Designing an antibody Fv against a Nitrospina GYD domain-containing protein

The target is a GYD domain-containing protein from Nitrospina sp.: MAKYHILGKFTDQGIKNVKETVKRSERFEEMAKGKGVEITEIMWLLGEHDVFCIAEAENDQTVTALLLQAGSLGFLTTSTSRAFTRDEMEDIVKQMN

The starting binder, with its heavy and light chains each numbered sequentially, is: VH: QVQLVQSGAELKKPGSSVKVSCKASGYTSPKLILNWVKQAPGQGLEWIGRININNGKTHYNQDFKDKATLTVDKSTNTAYMELSSLRSEDTAVYYCARSFAASLIDWGQGTLVTVSS VL: DIQMTQSPSTLSASVGDRVTITCKASENINNHLSWYQQKPGKAPKLLIYGASNLKTGVPSRFSGSGSGTDFTLTISSLQPDDFATYYCGQFYNKVLTFGQGTKVEVK

All structures and effects here come from computation, not from experiment.

Problem. Heavy A102 grazes target K33, and light N30 has no steady contact. How would you characterise the impact of heavy A102S with light N30K on the bound state?

Solution. It is predicted to be stabilised, and both substitutions are kept. Light K30 forms a salt bridge with target E30, heavy S102 grazes target K33 and G34, and light H32 gains packing on target K33. The new charge pair is the likeliest contributor, though neither substitution is tested alone.

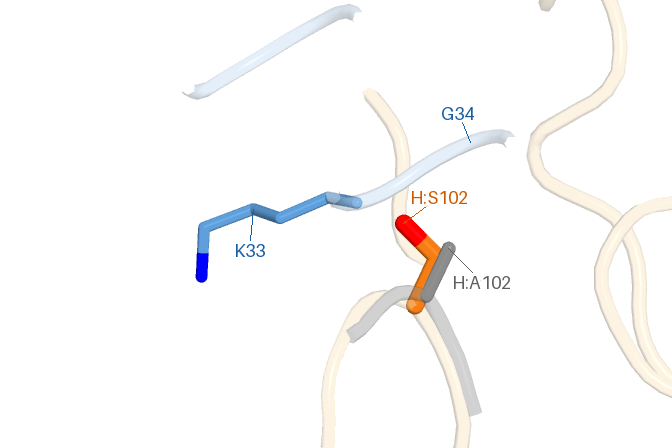
Heavy A102S beside target K33 and G34, with the old side chain gray, the new one orange and target residues blue. The close-ups each come from a single predicted structure, whose polar contacts are dashed; some don't hold up in repeat predictions, and the text doesn't count them.

Problem. Heavy F100, in CDR-H3, packs against target M1, E38 and E56, while light K30 pairs with target E30. Identify the impact of heavy F100L with light K30H on binding strength.

Solution. Predicted strength falls sharply, so neither is kept. No reliable complex emerges. Leucine lacks the ring's broad face and histidine is mostly uncharged, so either could be responsible.

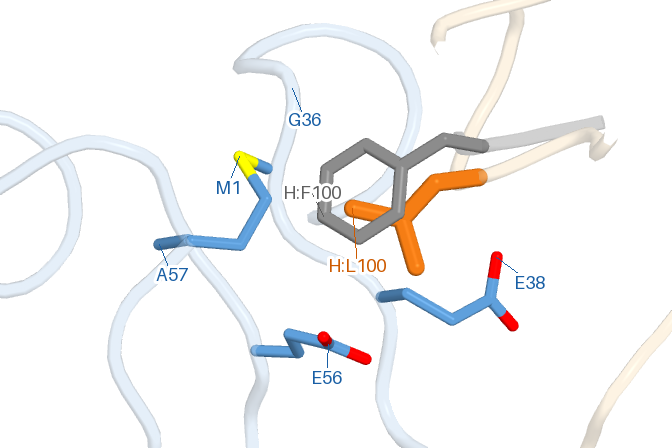
Heavy F100L with target M1, G36, E38, E56 and A57.

Problem. Heavy I105 brushes target M1. Light Y49, a framework residue, rests on target G36 and E58 and hydrogen-bonds to the latter. Is heavy I105V with light Y49Q something I'd regret ordering?

Solution. Probably; predicted binding worsens, and both are dropped. Heavy V105 loses touch, light Q49 bonds instead to the backbone of target K33 and G36, and heavy K31 loses its salt bridge with target E29. The new hydrogen bonds apparently cannot make up for these losses and the missing ring.

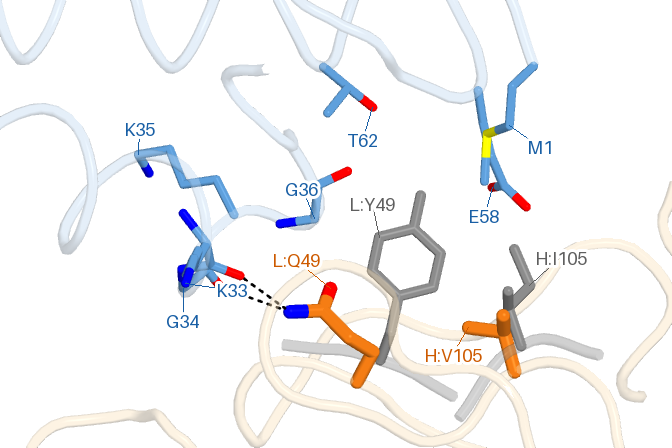
Light Y49Q and heavy I105V with target M1, K33 to G36, E58 and T62.

Problem. Light N31, in CDR-L1, packs on target G34 and hydrogen-bonds to its backbone. Weaker or stronger: the binder with light N31D?

Solution. Stronger, by prediction, and it becomes the best design so far. Aspartate keeps the packing and trades the hydrogen bond for a salt bridge with target K35, probably benefiting from opposite charge at the same size. Light K55 also pairs with target E58, and light Y92 packs on target E30.

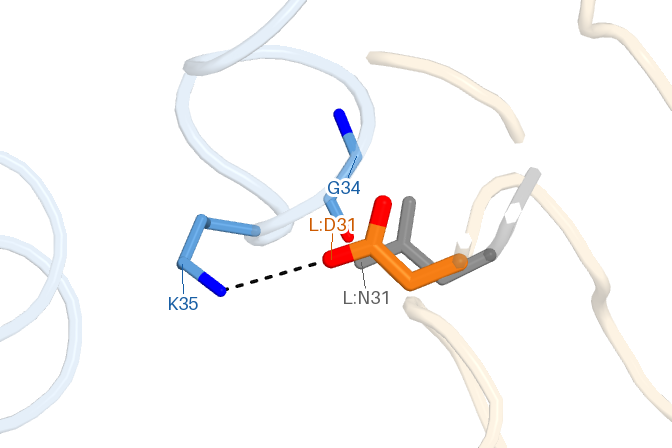
Light N31D with target G34 and K35.

Problem. Heavy S102 grazes target K33 and G34, and light K55 pairs with target E58. Can you tell me how binding shifts, if at all, with heavy S102W and light K55Y?

Solution. Predicted binding shifts far downward, and both are discarded. The complex cannot be modelled with confidence. Tryptophan may crowd the target helix, while tyrosine gives up a charge pair.

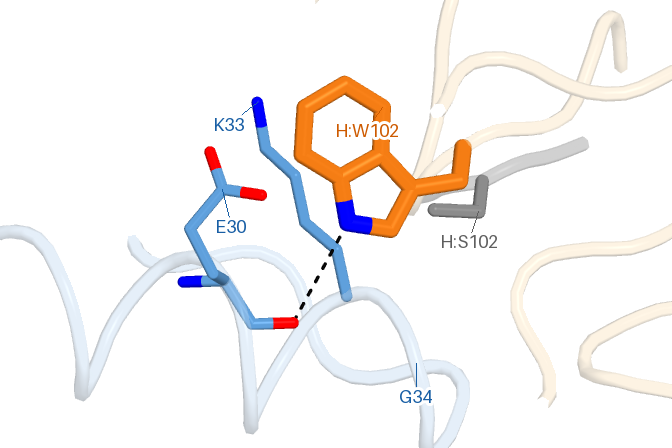
Heavy S102W with target E30, K33 and G34.

Problem. Heavy A101 packs on target K33 and G36, and its backbone bonds to target E38. Light D31 contacts target G34 and K35, and light Y92 rests on target E30. How do heavy A101G, light D31N and light Y92Q affect the bound state?

Solution. It is predicted to be greatly destabilised, and none is kept. No dependable placement is found. A methyl group, a charge and a ring disappear together, so their effects cannot be separated.

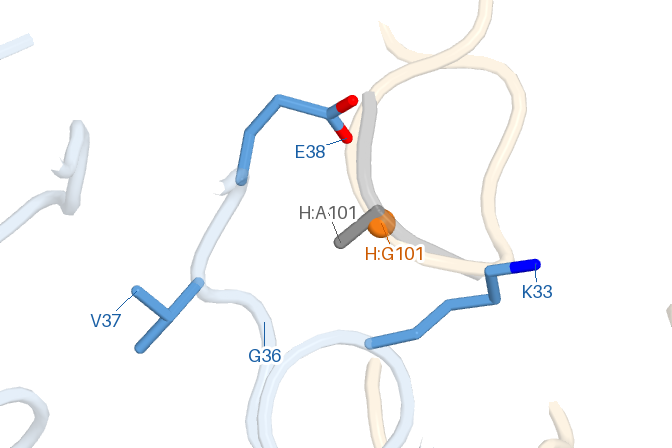
Heavy A101G with target K33, G36, V37 and E38.

Problem. Heavy S102 grazes target K33 and G34. Light H32 packs on target E30, K33 and G34 and bonds to the backbone of that glutamate. Identify the impact of heavy S102A with light H32F on binding strength.

Solution. Computed strength drops steeply, and both are rejected. Light F32 still packs on target E30 and G34 but cannot hydrogen-bond, and the salt bridges of light D31 and K55 vanish. Heavy A102, grazing only target K33, is the starting residue, which makes the loss of histidine the likelier cause.

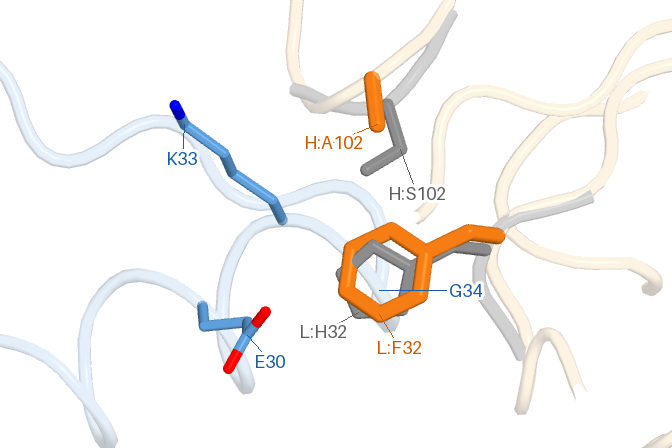
Light H32F and heavy S102A with target E30, K33 and G34.

Problem. Light G50, in CDR-L2, just reaches target G34. Would I regret ordering light G50T?

Solution. Probably; predicted binding is far worse, so glycine stays. Threonine packs on target G34 and K35 and heavy K31 gains contacts, but light K30 and D31 lose their salt bridges. The added side chain seems to push CDR-L1 out of position.

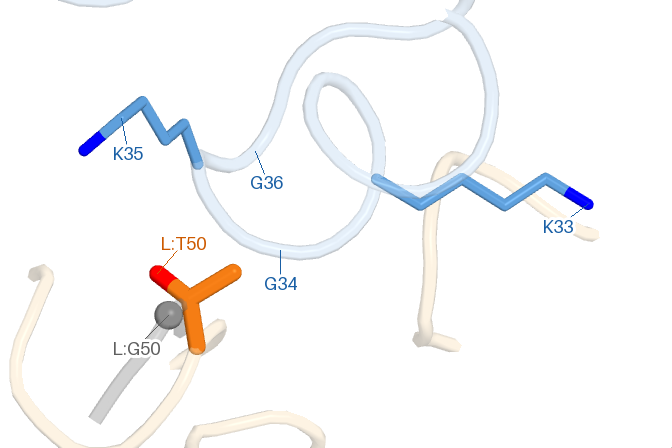
Light G50T with target K33 to G36.

Problem. Heavy S29 hydrogen-bonds to target E56, heavy S102 grazes target K33 and G34, and light L54 brushes target E58. Weaker or stronger: the binder with heavy S29G, heavy S102N and light L54F?

Solution. Much weaker in the model, and none is retained. Heavy G29 merely grazes target K3, heavy N102 packs on target K33, and light F54 has no steady contact. Light D31 loses its salt bridge and light Y49 its hydrogen bond, suggesting a broad shift in fit.

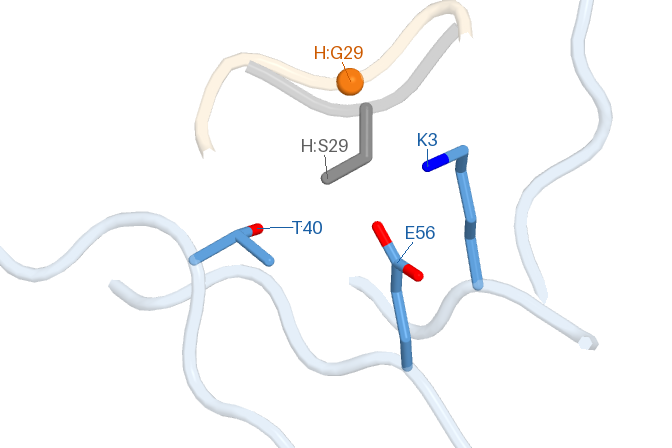
Heavy S29G with target K3, T40 and E56.

Problem. Light D31 packs on target G34 and pairs with target K35. How does binding shift, if at all, with light D31Y?

Solution. It is predicted to shift far downward, so aspartate stays. Tyrosine still packs on target G34 but forms no salt bridge, and light Y49 and K55 lose their bonds to target E58. Since aspartate also beats asparagine, this site appears to favor a small acid.

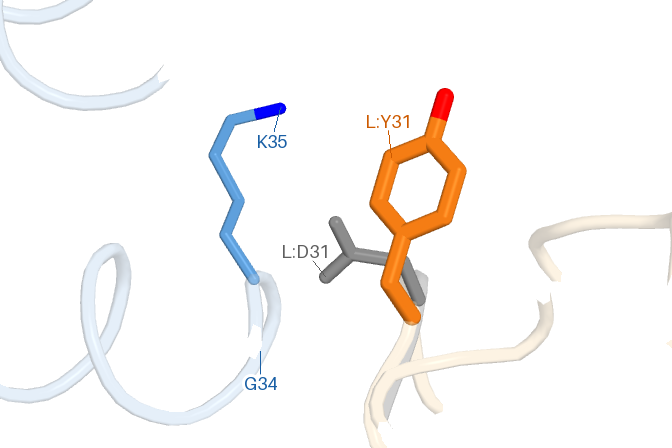
Light D31Y with target G34 and K35.

Problem. Heavy A101 sits against target K33 and G36, its backbone bonded to target E38. Light T56 bonds to target E58 through backbone and side chain. How would you characterise the bound state with heavy A101I and light T56R?

Solution. The prediction is severe destabilisation, and both are dropped. The binder finds no convincing position. Isoleucine may overfill a snug site, or arginine, despite its suitable charge, may miss threonine's short-range bonding.

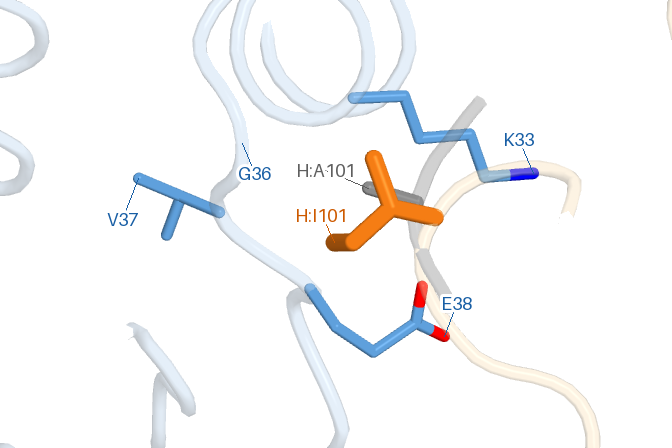
Heavy A101I with target K33, G36, V37 and E38.

Problem. Heavy F100 packs on target M1, E38 and E56, and light N53 brushes target K35. Identify the impact of heavy F100D with light N53D on binding strength.

Solution. Expected strength decreases greatly, and neither is kept. The modelled complex is unreliable. Heavy D100 is the likelier cause, since it removes the ring and puts negative charge among glutamates.

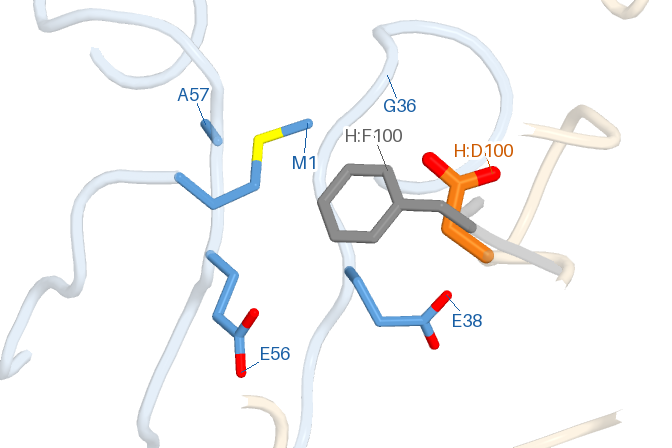
Heavy F100D, overlaid on the earlier design's pose, with target M1, G36, E38, E56 and A57.

Problem. Light V95, in CDR-L3, has no steady target contact. Is light V95S something I'd regret ordering?

Solution. Not really; predicted binding is about the same, and the best design so far stands. Serine makes no steady contact either, which probably explains the indifference.

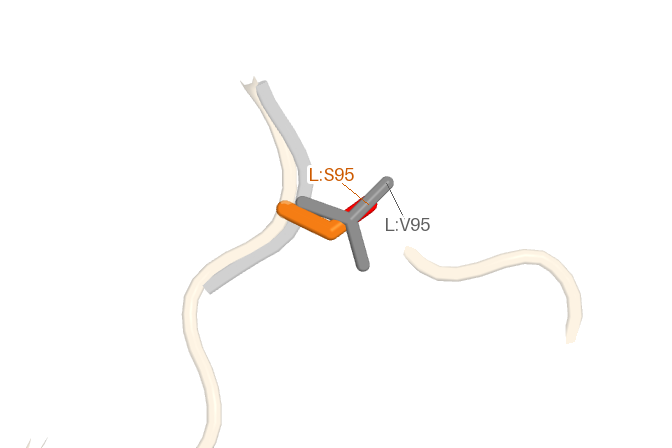
Light V95S, with no target residue close enough to draw.

Problem. Heavy N52 and light N93 lack steady contacts, while light N53 brushes target K35. Weaker or stronger: the binder with heavy N52D, light N53F and light N93T?

Solution. It is predicted to be stronger, and all three carry forward. Light F53 packs on target K35 and T62, light Y49 gains target T62, and light K55 packs on target E58. Heavy D52 and light T93 make no steady contact, so the ring, which suits lysine's long carbon chain, is the plausible but unisolated contributor.

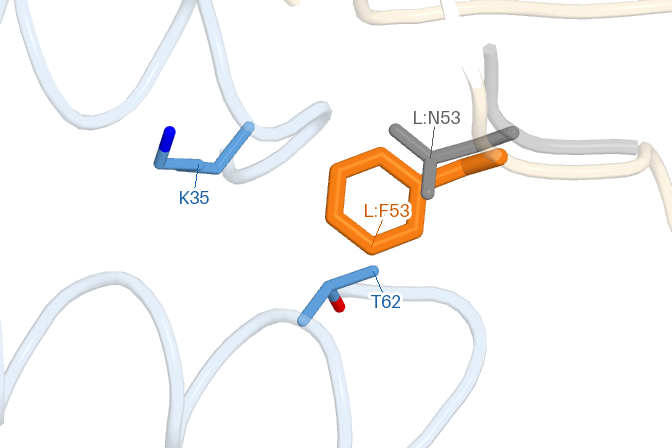
Light N53F with target K35 and T62.

Problem. Heavy S102 now packs on target K33, and light L54 brushes target E58. Could you tell me how binding shifts with heavy S102T and light L54T?

Solution. Far downward, by prediction, and both are rejected. Heavy T102 keeps its packing and adds a bond to the target K33 backbone, light T54 still brushes target E58, and light H32 loses target K33. These contacts do not explain so large a fall.

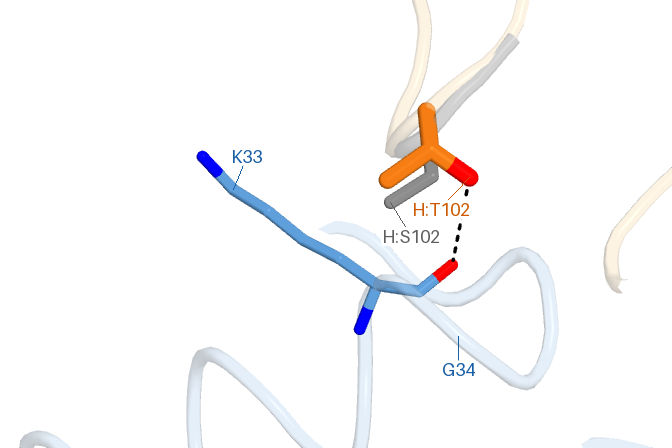
Heavy S102T with target K33 and G34.

Problem. Heavy I105 packs on target M1, light D31 pairs with target K35, and light F53 covers target K35 and T62. How do heavy I105A, light D31N and light F53L affect the bound state?

Solution. It is destabilised in the model, and none is kept. Heavy A105 loses contact, light N31 swaps the salt bridge for a bond to the target G34 backbone, and light L53 reaches only target K35. Lost packing probably compounds the reversal of light N31D.

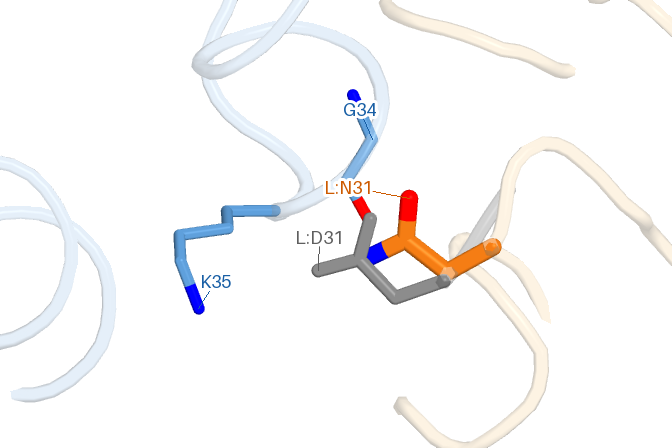
Light D31N with target G34 and K35.

Problem. Light V95 still has no steady contact. Identify the impact of light V95S on the best design so far, which now carries light F53.

Solution. Predicted strength is essentially unaffected, and valine stays. Serine again forms no steady contact, consistent with a position outside the interface.

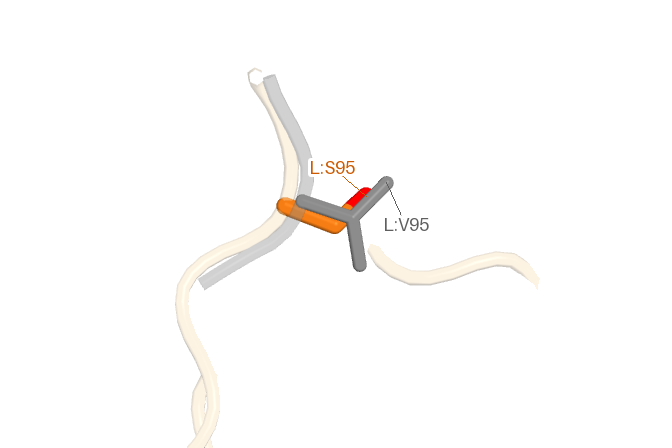
Light V95S, with no target residue near enough to show.

Problem. Heavy S29 now grazes target K3, T40 and E56. Light K55 packs and pairs with target E58, and light Y92 rests on target E30. Would I regret ordering heavy S29N with light K55N and Y92K?

Solution. Probably; predicted binding is much worse, and all are discarded. No trustworthy arrangement emerges. Losing the salt bridge or the ring could matter, as could added bulk at heavy 29.

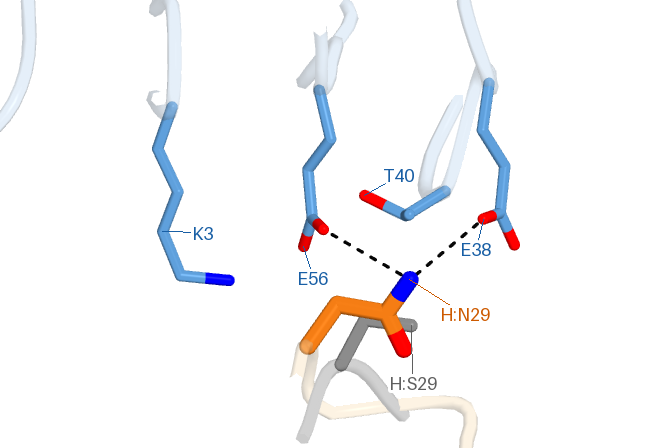
Heavy S29N with target K3, E38, T40 and E56.

The best design overall carries heavy N52D and A102S with light N30K, N31D, N53F and N93T. Its interface is modelled confidently, and it is predicted to bind far better than the start: VH: QVQLVQSGAELKKPGSSVKVSCKASGYTSPKLILNWVKQAPGQGLEWIGRIDINNGKTHYNQDFKDKATLTVDKSTNTAYMELSSLRSEDTAVYYCARSFASSLIDWGQGTLVTVSS VL: DIQMTQSPSTLSASVGDRVTITCKASENIKDHLSWYQQKPGKAPKLLIYGASFLKTGVPSRFSGSGSGTDFTLTISSLQPDDFATYYCGQFYTKVLTFGQGTKVEVK

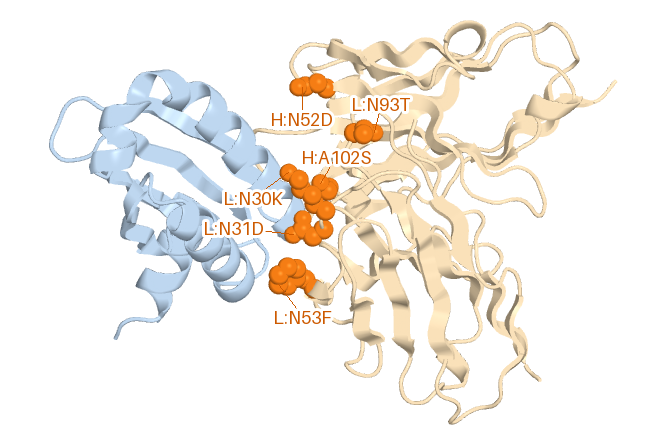
The final complex, with the target pale blue, the binder pale orange and side chains that differ from the start as orange spheres.

For this target, the predictions favor matched charges: light K30 against target E30, light D31 against target K35, light K55 against target E58 and heavy K31 against target E38. They favor rings for packing, with heavy F100 over target M1, E38 and E56, light Y49 and F53 around target K35 and T62, and light Y92 on target E30. Light H32, Y49 and T56 supply hydrogen bonds, and heavy I105 adds hydrophobic contact with target M1.

Near target K33 to G36, the predictions favor small residues at light G50, heavy A101 and heavy S102. They argue against bulk there or at light 31, against an acid at heavy 100, and against gaining a local contact at the cost of existing salt bridges. The evidence is firmest for light 31 and 50, which are tested alone; the other preferences are inferred from contacts and combined substitutions.